Side-chain replacements in a nanobody against Gsl2270

The surface that the nanobody covered on Gsl2270, a protein from Gloeobacter violaceus, consisted of β-strands and adjoining loops. Aromatic, aliphatic and basic side chains lay along the strands, and the loops carried acidic ones. All structures and binding effects described here were computed, not measured.

Target sequence: MEDSSVHTTEQLKKGTVYRVLPDGHGFVQDVASKYQYVFSVTALQNYRGESVGELALRKGTEVHFRAVGDRVAYLELVH

Starting nanobody sequence: DVQLQASGGGSVQAGGSLRLSCVASQNLLLFSILGWYRQVPGSQRERVALIFREYAQYAGSVEGRFTISRDNAKNSIYLQMNNLKPEDSAVYYCRAESRRGYWGQGTQVTVSS

Co-folded model of the target and the binder:
């Protein structure tokens, strides 16, 4: 439950990784809406320059994310 | 500045088809994401389809019925809408995004039963 009259805390969307591309981009799918958003690994919480292989991101990986337009602005792995 | 001109809306009966077009004033290769959105009065604008690289993505409510495409030579983005339903009635907007997003003017689609 969110109360915009007190202190704004942006709610993260729940999603899963739908596709990961070799260049560090991909798609996450919003669980609720089924919309797919474009992400870059640079939007990951605490990203340190890891390659796609080092991050072990794959289809089905659970994420929480914030979107702006059609892209992911912030991404974090669940657990 | 980038300008997008959407067209091709109209009135059709349920089960019919329409093809929306959106012409950009600049080369489409300058944009990383191209898409179509729609909005009914009183609701938030809803994403219908997008293209990123070679991949197209669709809202579940239109998958299998709508196809987004592009023609880079014509700086144009298309939305082929088949098997239209009354709930597809909306104003449709094209969008092109690089560092910022640019919106086209809307084109009205009205589907009667």
């Amino acid at each position: 439950m969110e109360d915009s009259s007190v202190h704004t805390t942006e709610q993260l969307k729940k999603g899963t990784v739908y596709r990961v591309l070799p260049d560090g981009h991909g798609f996450v799918q919003d669980v609720a809406s089924k919309y797919q958003y474009v992400f870059s690994v640079t939007a990951l919480q605490n990203y340190r320059g890891e390659s796609v292989g080092e991050l072990a991101l794959r289809k089905g990986t659970e994420v929480h994310f914030r979107a702006v337009g059609d892209r992911v602005a912030y991404l974090e792995l669940v657990h | 500045d980038v300008q997008l001109q959407a067209s091709g809306g109209g009135s059709v009966q349920a089960g019919g088809s329409l093809r929306l077009s959106c012409v950009a004033s600049q080369n489409l290769l300058l944009f990383s994401i191209l898409g179509w959105y729609r909005q009914v009065p009183g609701s938030q604008r809803e994403r219908v389809a997008l293209i990123f690289r070679e991949y197209a993505q669709y809202a579940g409510s239109v998958e299998g019925r709508f196809t987004i495409s592009r023609d880079n030579a014509k700086n144009s983005i298309y939305l082929q809408m088949n098997n239209l339903k009354p709930e597809d009635s909306a104003v449709y907007y094209c969008r092109a995004e690089s560092r910022r997003g640019y919106w086209g003017q809307g084109t009205q689609v009205t589907v009667s039963s």

Residues are numbered sequentially along each chain, not by an antibody scheme. In the starting binder, Phe52, Tyr55 and Gln57 of the second complementarity-determining region (CDR2) gathered around target Phe27, while Arg53 paired with target Asp23. Binder Ile33, Tyr37, Arg47, Leu50 and Arg95 surrounded target Asp70, and binder Glu97 paired with target Arg71. This design served as the first running best.

1. The F52W variant's predicted binding to the target paralleled that of the running best. The larger ring kept phenylalanine's contacts with target Leu21, His25, Phe27 and Val38 and also reached Gly26, while binder Arg53 met target Leu21. However, binder Gln57 lost its contact with target Phe27 and its hydrogen bond to Gln36, perhaps cancelling the gains. The replacement was not kept.

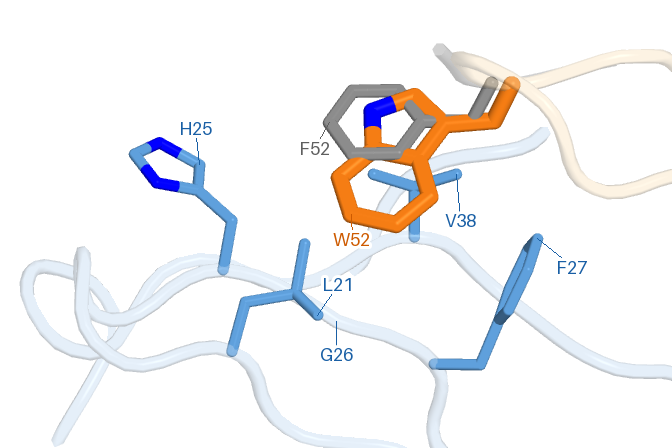
F52W beside target Leu21, His25, Gly26, Phe27 and Val38, with the old side chain gray, the new one orange and target residues blue. Dashes in these pictures mark polar contacts in a single prediction; the discussion ignores those that don't recur across predictions.

2. As a result of I33M, Y55W and R95H, much of the predicted affinity was lost. Binder Ile33 had rested against target Val38, Asp70 and Arg71, Tyr55 had covered target Arg19, Leu21 and Phe27, and Arg95 had formed a salt bridge with target Asp70. A short, mostly neutral histidine would hardly preserve that bridge, but the variant could not be placed reliably, and no single replacement could be blamed.

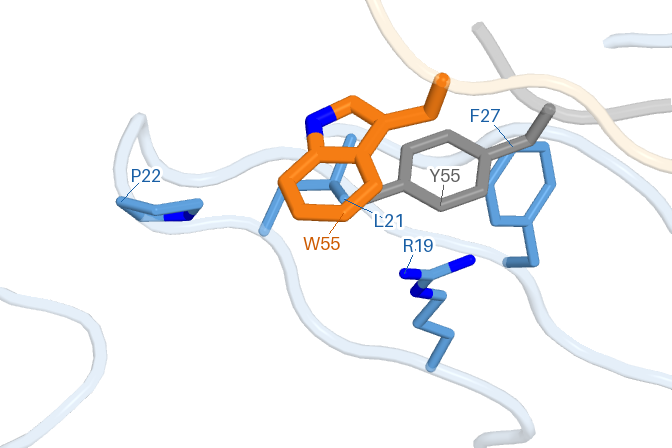
Y55W with target Arg19, Leu21, Pro22 and Phe27.

3. The I33K/A59L variant was predicted to be a far worse binder than the running best. Ala59 had only grazed target Tyr35, whereas Ile33 had nestled among target Val38, Asp70 and Arg71. A lysine charge may have been unwelcome beside the valine and arginine, although, with two replacements and no dependable structure, this remained an inference.

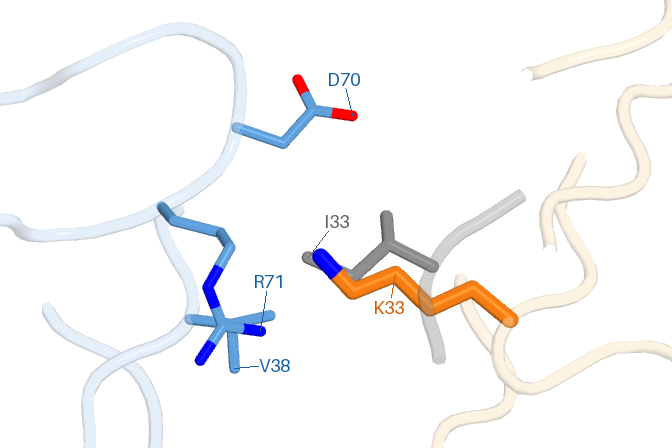
I33K with target Val38, Asp70 and Arg71.

4. The Q57V variant's modelled binding matched that of the running best. Valine retained glutamine's packing against target Phe27 and Gln36 but could not hydrogen-bond to the latter. That bond therefore appeared dispensable, as is common where water competes for polar groups. The starting design remained in place.

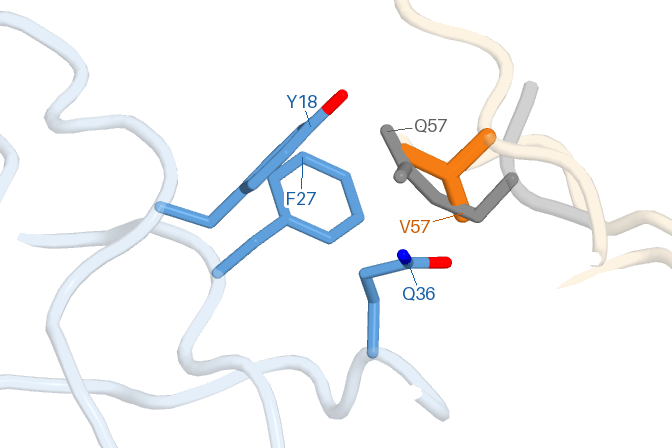
Q57V with target Tyr18, Phe27 and Gln36.

5. As a result of Q57N, computed affinity toward the target was lost. Asparagine, one methylene shorter than glutamine, still touched target Phe27 and Gln36 and kept the hydrogen bond, and binder Glu97 gained packing against target Arg71. These contacts did not explain the decline.

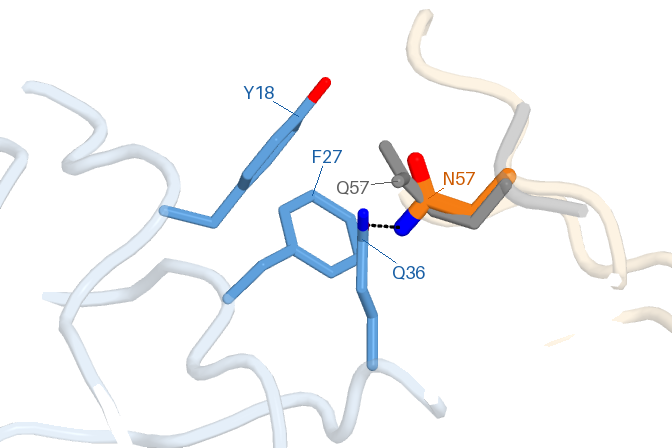
Q57N with target Tyr18, Phe27 and Gln36.

6. The F52W/Q57V variant was predicted to be a better binder than the running best. Trp52 added target Gly26 to the old ring's contacts, and Val57 lay against target Phe27 and Gln36 without the former hydrogen bond. Neither replacement had helped alone. Since tryptophan had disturbed binder Gln57 in variant 1, compact valine was plausibly a more compatible neighbour. Both were carried forward.

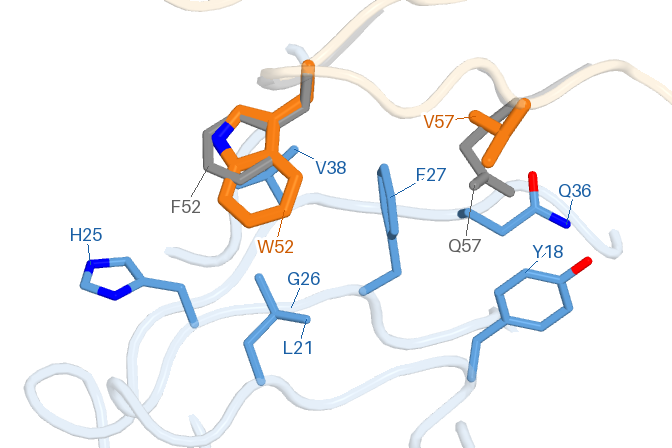
F52W and Q57V with target Leu21, His25, Gly26, Phe27, Gln36 and Val38.

7. In predicted binding, the V57L variant underperformed the running best. Leucine met target Phe27 and Gln36 just as valine had, and binder Arg53 gained a hydrogen bond to target His25. The contacts offered no explanation, although the smaller, β-branched valine may have suited the local backbone better.

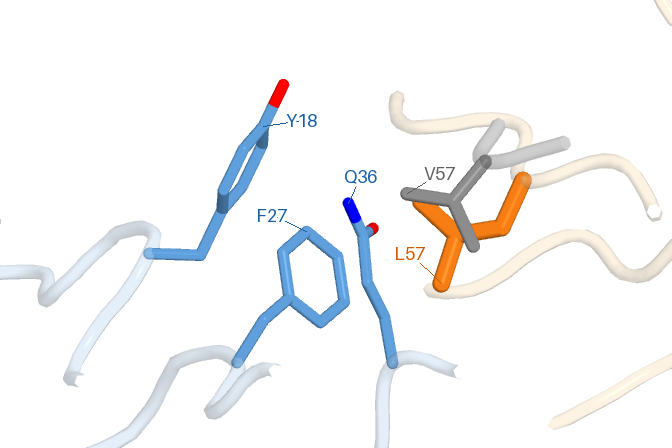
V57L with target Tyr18, Phe27 and Gln36.

8. As a result of S32D and W52F, predicted affinity was neither gained nor lost. Asp32 turned serine's hydrogen bond with target Arg71 into a salt bridge, and binder Arg53 hydrogen-bonded to target His25. Conversely, Phe52 no longer reached target Gly26, and target Asp70 lost its packing with binder Ile33 and its bridge to binder Arg95. These changes may have balanced, and neither replacement was kept.

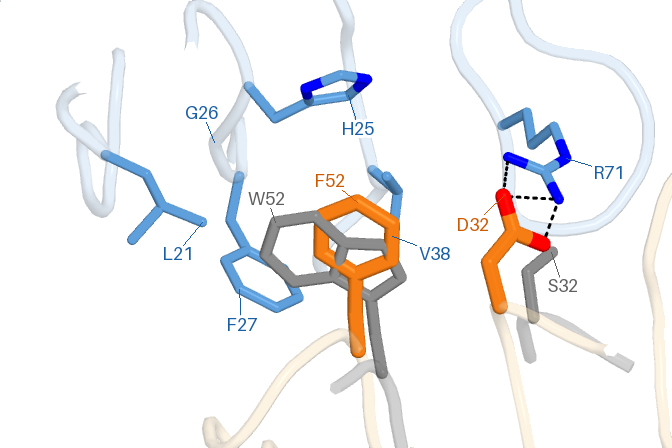
W52F and S32D with target Leu21, His25, Gly26, Phe27, Val38 and Arg71.

9. The W52F/V57G/R99S variant was computed to be a much poorer binder than the running best. No reliable binding arrangement emerged. Arg99 had made no lasting target contact, so a likelier cause was thinner coverage of target Phe27 and its neighbours, with a smaller ring at binder position 52 and no side chain at 57.

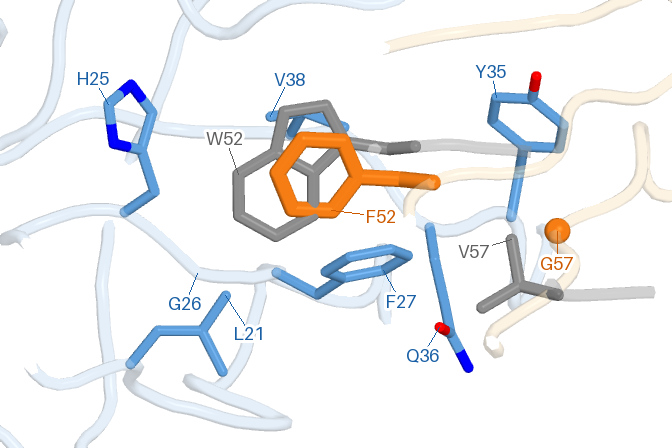
W52F and V57G with target Leu21, His25, Phe27, Gln36 and Val38.

10. The W52F/V57N/R100G variant's predicted binding fell far below that of the running best. Phe52 gave up target Gly26, and Asn57 still touched target Phe27 but traded packing against Gln36 for a hydrogen bond. Binder Arg53 gained another to target His25. The loss agreed with variant 5, which also paired Phe52 with Asn57. Position 100 made no steady contact before or after, but glycine there could have loosened CDR3.

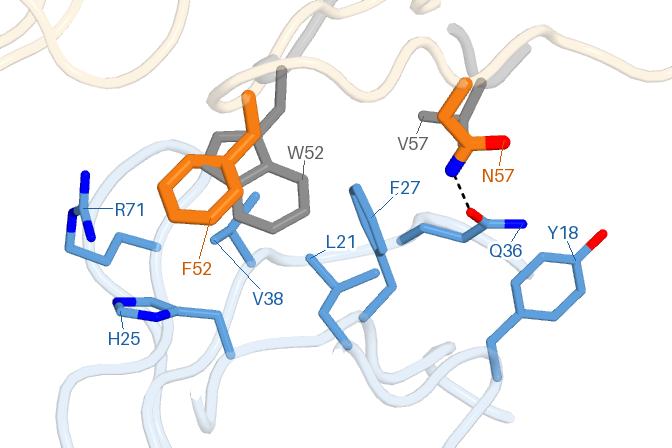
W52F and V57N with target Leu21, His25, Phe27, Gln36 and Val38.

11. With L50F, modelled affinity was essentially unchanged. Leucine had leaned on target Asp70, and phenylalanine reached Phe27, Tyr35 and Val38 as well. Binder Glu97 was no longer close to the like charge of target Asp70, but Arg95 lost its bridge to that residue and Trp52 lost target Gly26. The added bulk apparently exchanged one set of contacts for another, and Leu50 was retained.

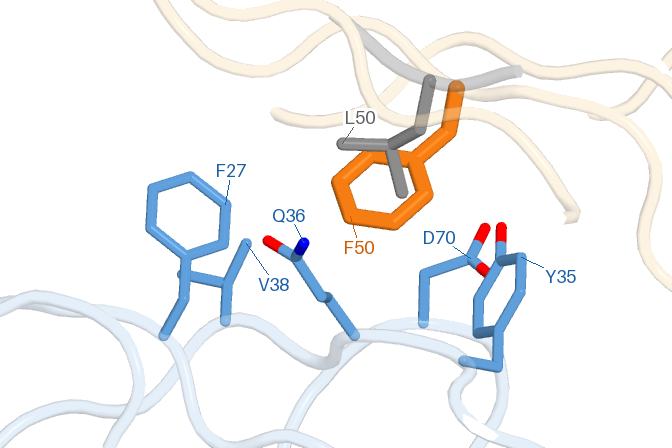
L50F with target Phe27, Tyr35, Gln36, Val38 and Asp70.

12. The L29S/E97Q/G101I variant was expected to bind better than the running best. Glu97 had paired with target Arg71 at the price of lying near negatively charged Asp70. Neutral Gln97 instead hydrogen-bonded to the backbone of target Val68 and Asp70 and rested against Gly69. Ile101 made a new, glancing contact with target Gly69, while position 29 still had no steady partner. Relief of repulsion was a plausible cause, but no replacement was tested alone. All three were carried forward.

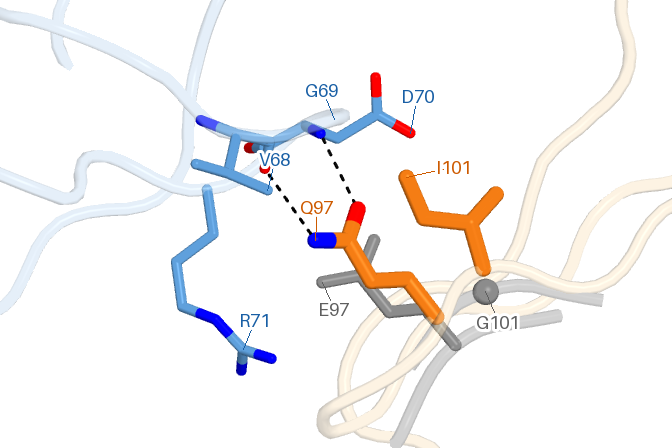
E97Q and G101I with target Val68, Gly69, Asp70 and Arg71.

13. In computed binding, the I33H/R53K/Y55E variant greatly underperformed the running best. Its position on the target was uncertain. Polar side chains had replaced Ile33 and Tyr55, which together had covered hydrophobic target Val38, Leu21 and Phe27, and lysine may not have reproduced Arg53's contacts with target Asp23 and His25. Any of these changes could have contributed.

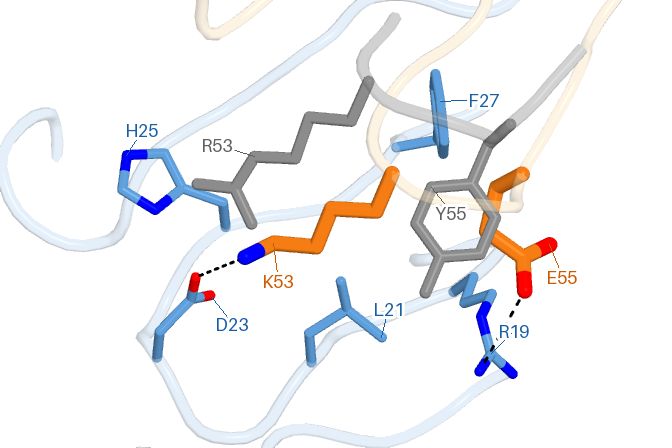
Y55E and R53K with target Arg19, Leu21, Asp23, His25 and Phe27.

14. As a result of S98N, predicted affinity neither rose nor fell. Serine had only brushed target Arg71, and asparagine found no consistent partner, so little seemed to be at stake at this peripheral position. Ser98 was retained.

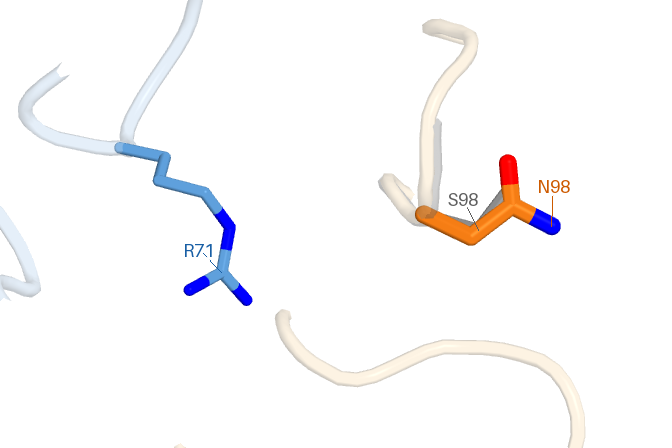
S98N with target Arg71.

15. The I33L variant was predicted to be a far weaker binder than the running best. Leucine touched the same target residues, Val38, Asp70 and Arg71, but binder Trp52 lost target Gly26 and binder Arg53 lost its packing against target His25. Because the isomers differ only in branching, the shape of Ile33 may have helped to seat the neighbouring CDR2.

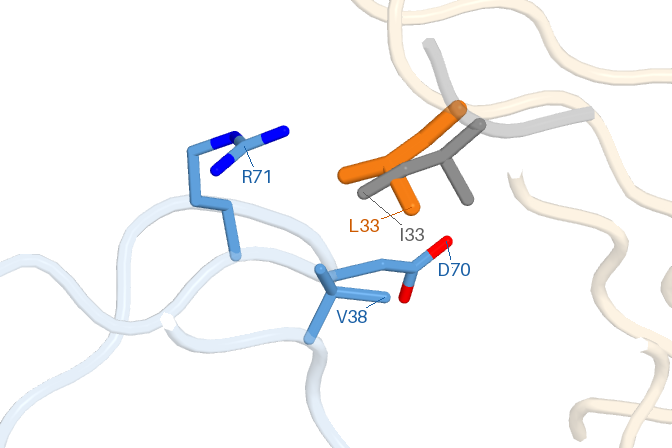
I33L with target Val38, Asp70 and Arg71.

16. The W52Q variant's modelled binding fell far short of the running best. Tryptophan had spanned target Leu21, His25, Gly26, Phe27 and Val38, and with glutamine no trustworthy complex was obtained. A flexible polar amide was presumably a poor substitute for an aromatic ring on this largely nonpolar patch.

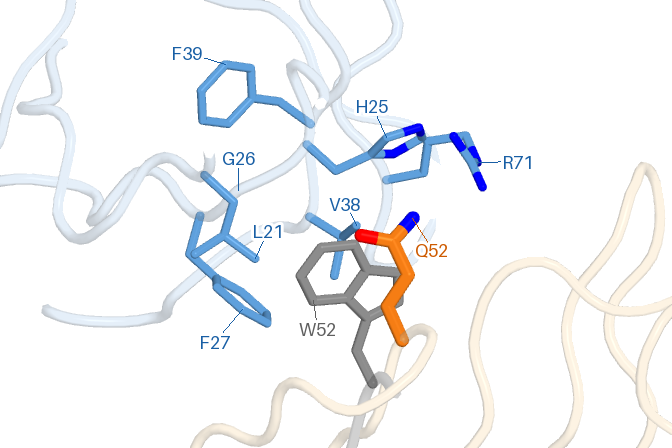
W52Q with target Leu21, His25, Gly26, Phe27 and Val38.

17. As a result of S32P, predicted affinity toward the target was gained. Serine's hydrogen bond to target Arg71 disappeared and proline made no persistent contact, so the contacts did not account for the gain. Proline restricts the backbone and may have steadied CDR1 next to binder Ile33. The replacement was carried forward.

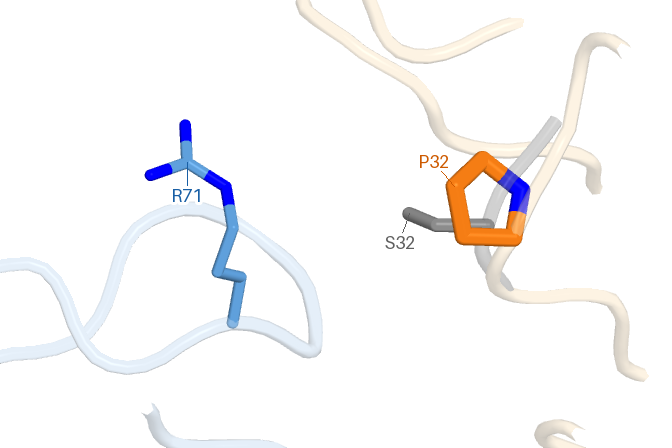
S32P with target Arg71.

18. The L50T/R53N/R95W variant was computed to be a far worse binder than the running best. It removed the charges that had paired Arg53 with target Asp23 and Arg95 with target Asp70, and shortened the side chain at 50, which had also met that second aspartate. Lost charge complementarity was a reasonable explanation, but the complex could not be modelled with confidence and the effects were not separated.

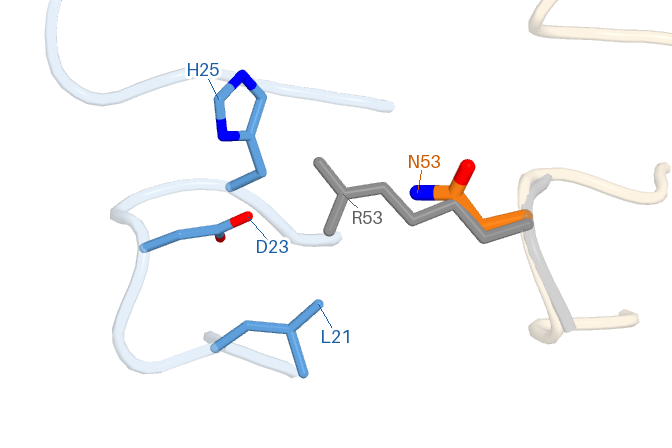
R53N with target Leu21, Asp23 and His25, the variant being laid onto the earlier design's pose.

The best design overall was variant 17, which carried L29S, S32P, F52W, Q57V, E97Q and G101I. Its interface was modelled with confidence, and it was predicted to bind far better than the starting nanobody.

Final sequence: DVQLQASGGGSVQAGGSLRLSCVASQNLSLFPILGWYRQVPGSQRERVALIWREYAVYAGSVEGRFTISRDNAKNSIYLQMNNLKPEDSAVYYCRAQSRRIYWGQGTQVTVSS

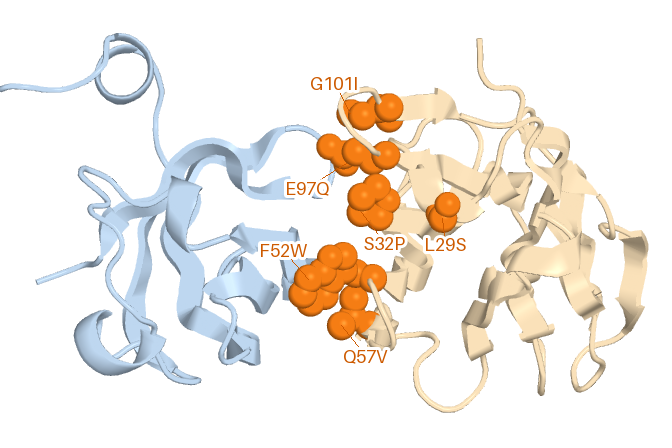
The whole final complex, with the target pale blue, the binder pale orange and side chains that differ from the start as orange spheres.

Against this target, the predictions favored an aromatic ring at binder position 52 over target Leu21, Phe27 and Val38, preferably tryptophan paired with valine at 57. They favored isoleucine specifically at 33, preceded by proline, and a set of replacements that put neutral glutamine at 97 beside the target's Asp70 loop. The best design also kept Tyr55 over target Arg19, Leu21 and Phe27, Arg53 opposite target Asp23, and Tyr37, Arg47, Leu50 and Arg95 around target Asp70. Of these, only Leu50 was varied alone, and phenylalanine served about as well.

The predictions disfavored glutamine at 52, leucine at 33, and asparagine or leucine at 57, along with every combination that replaced Ile33, Arg53, Tyr55 or Arg95. Extra contacts or hydrogen bonds did not by themselves improve predicted binding, which appeared to depend more on how well neighbouring side chains fitted together.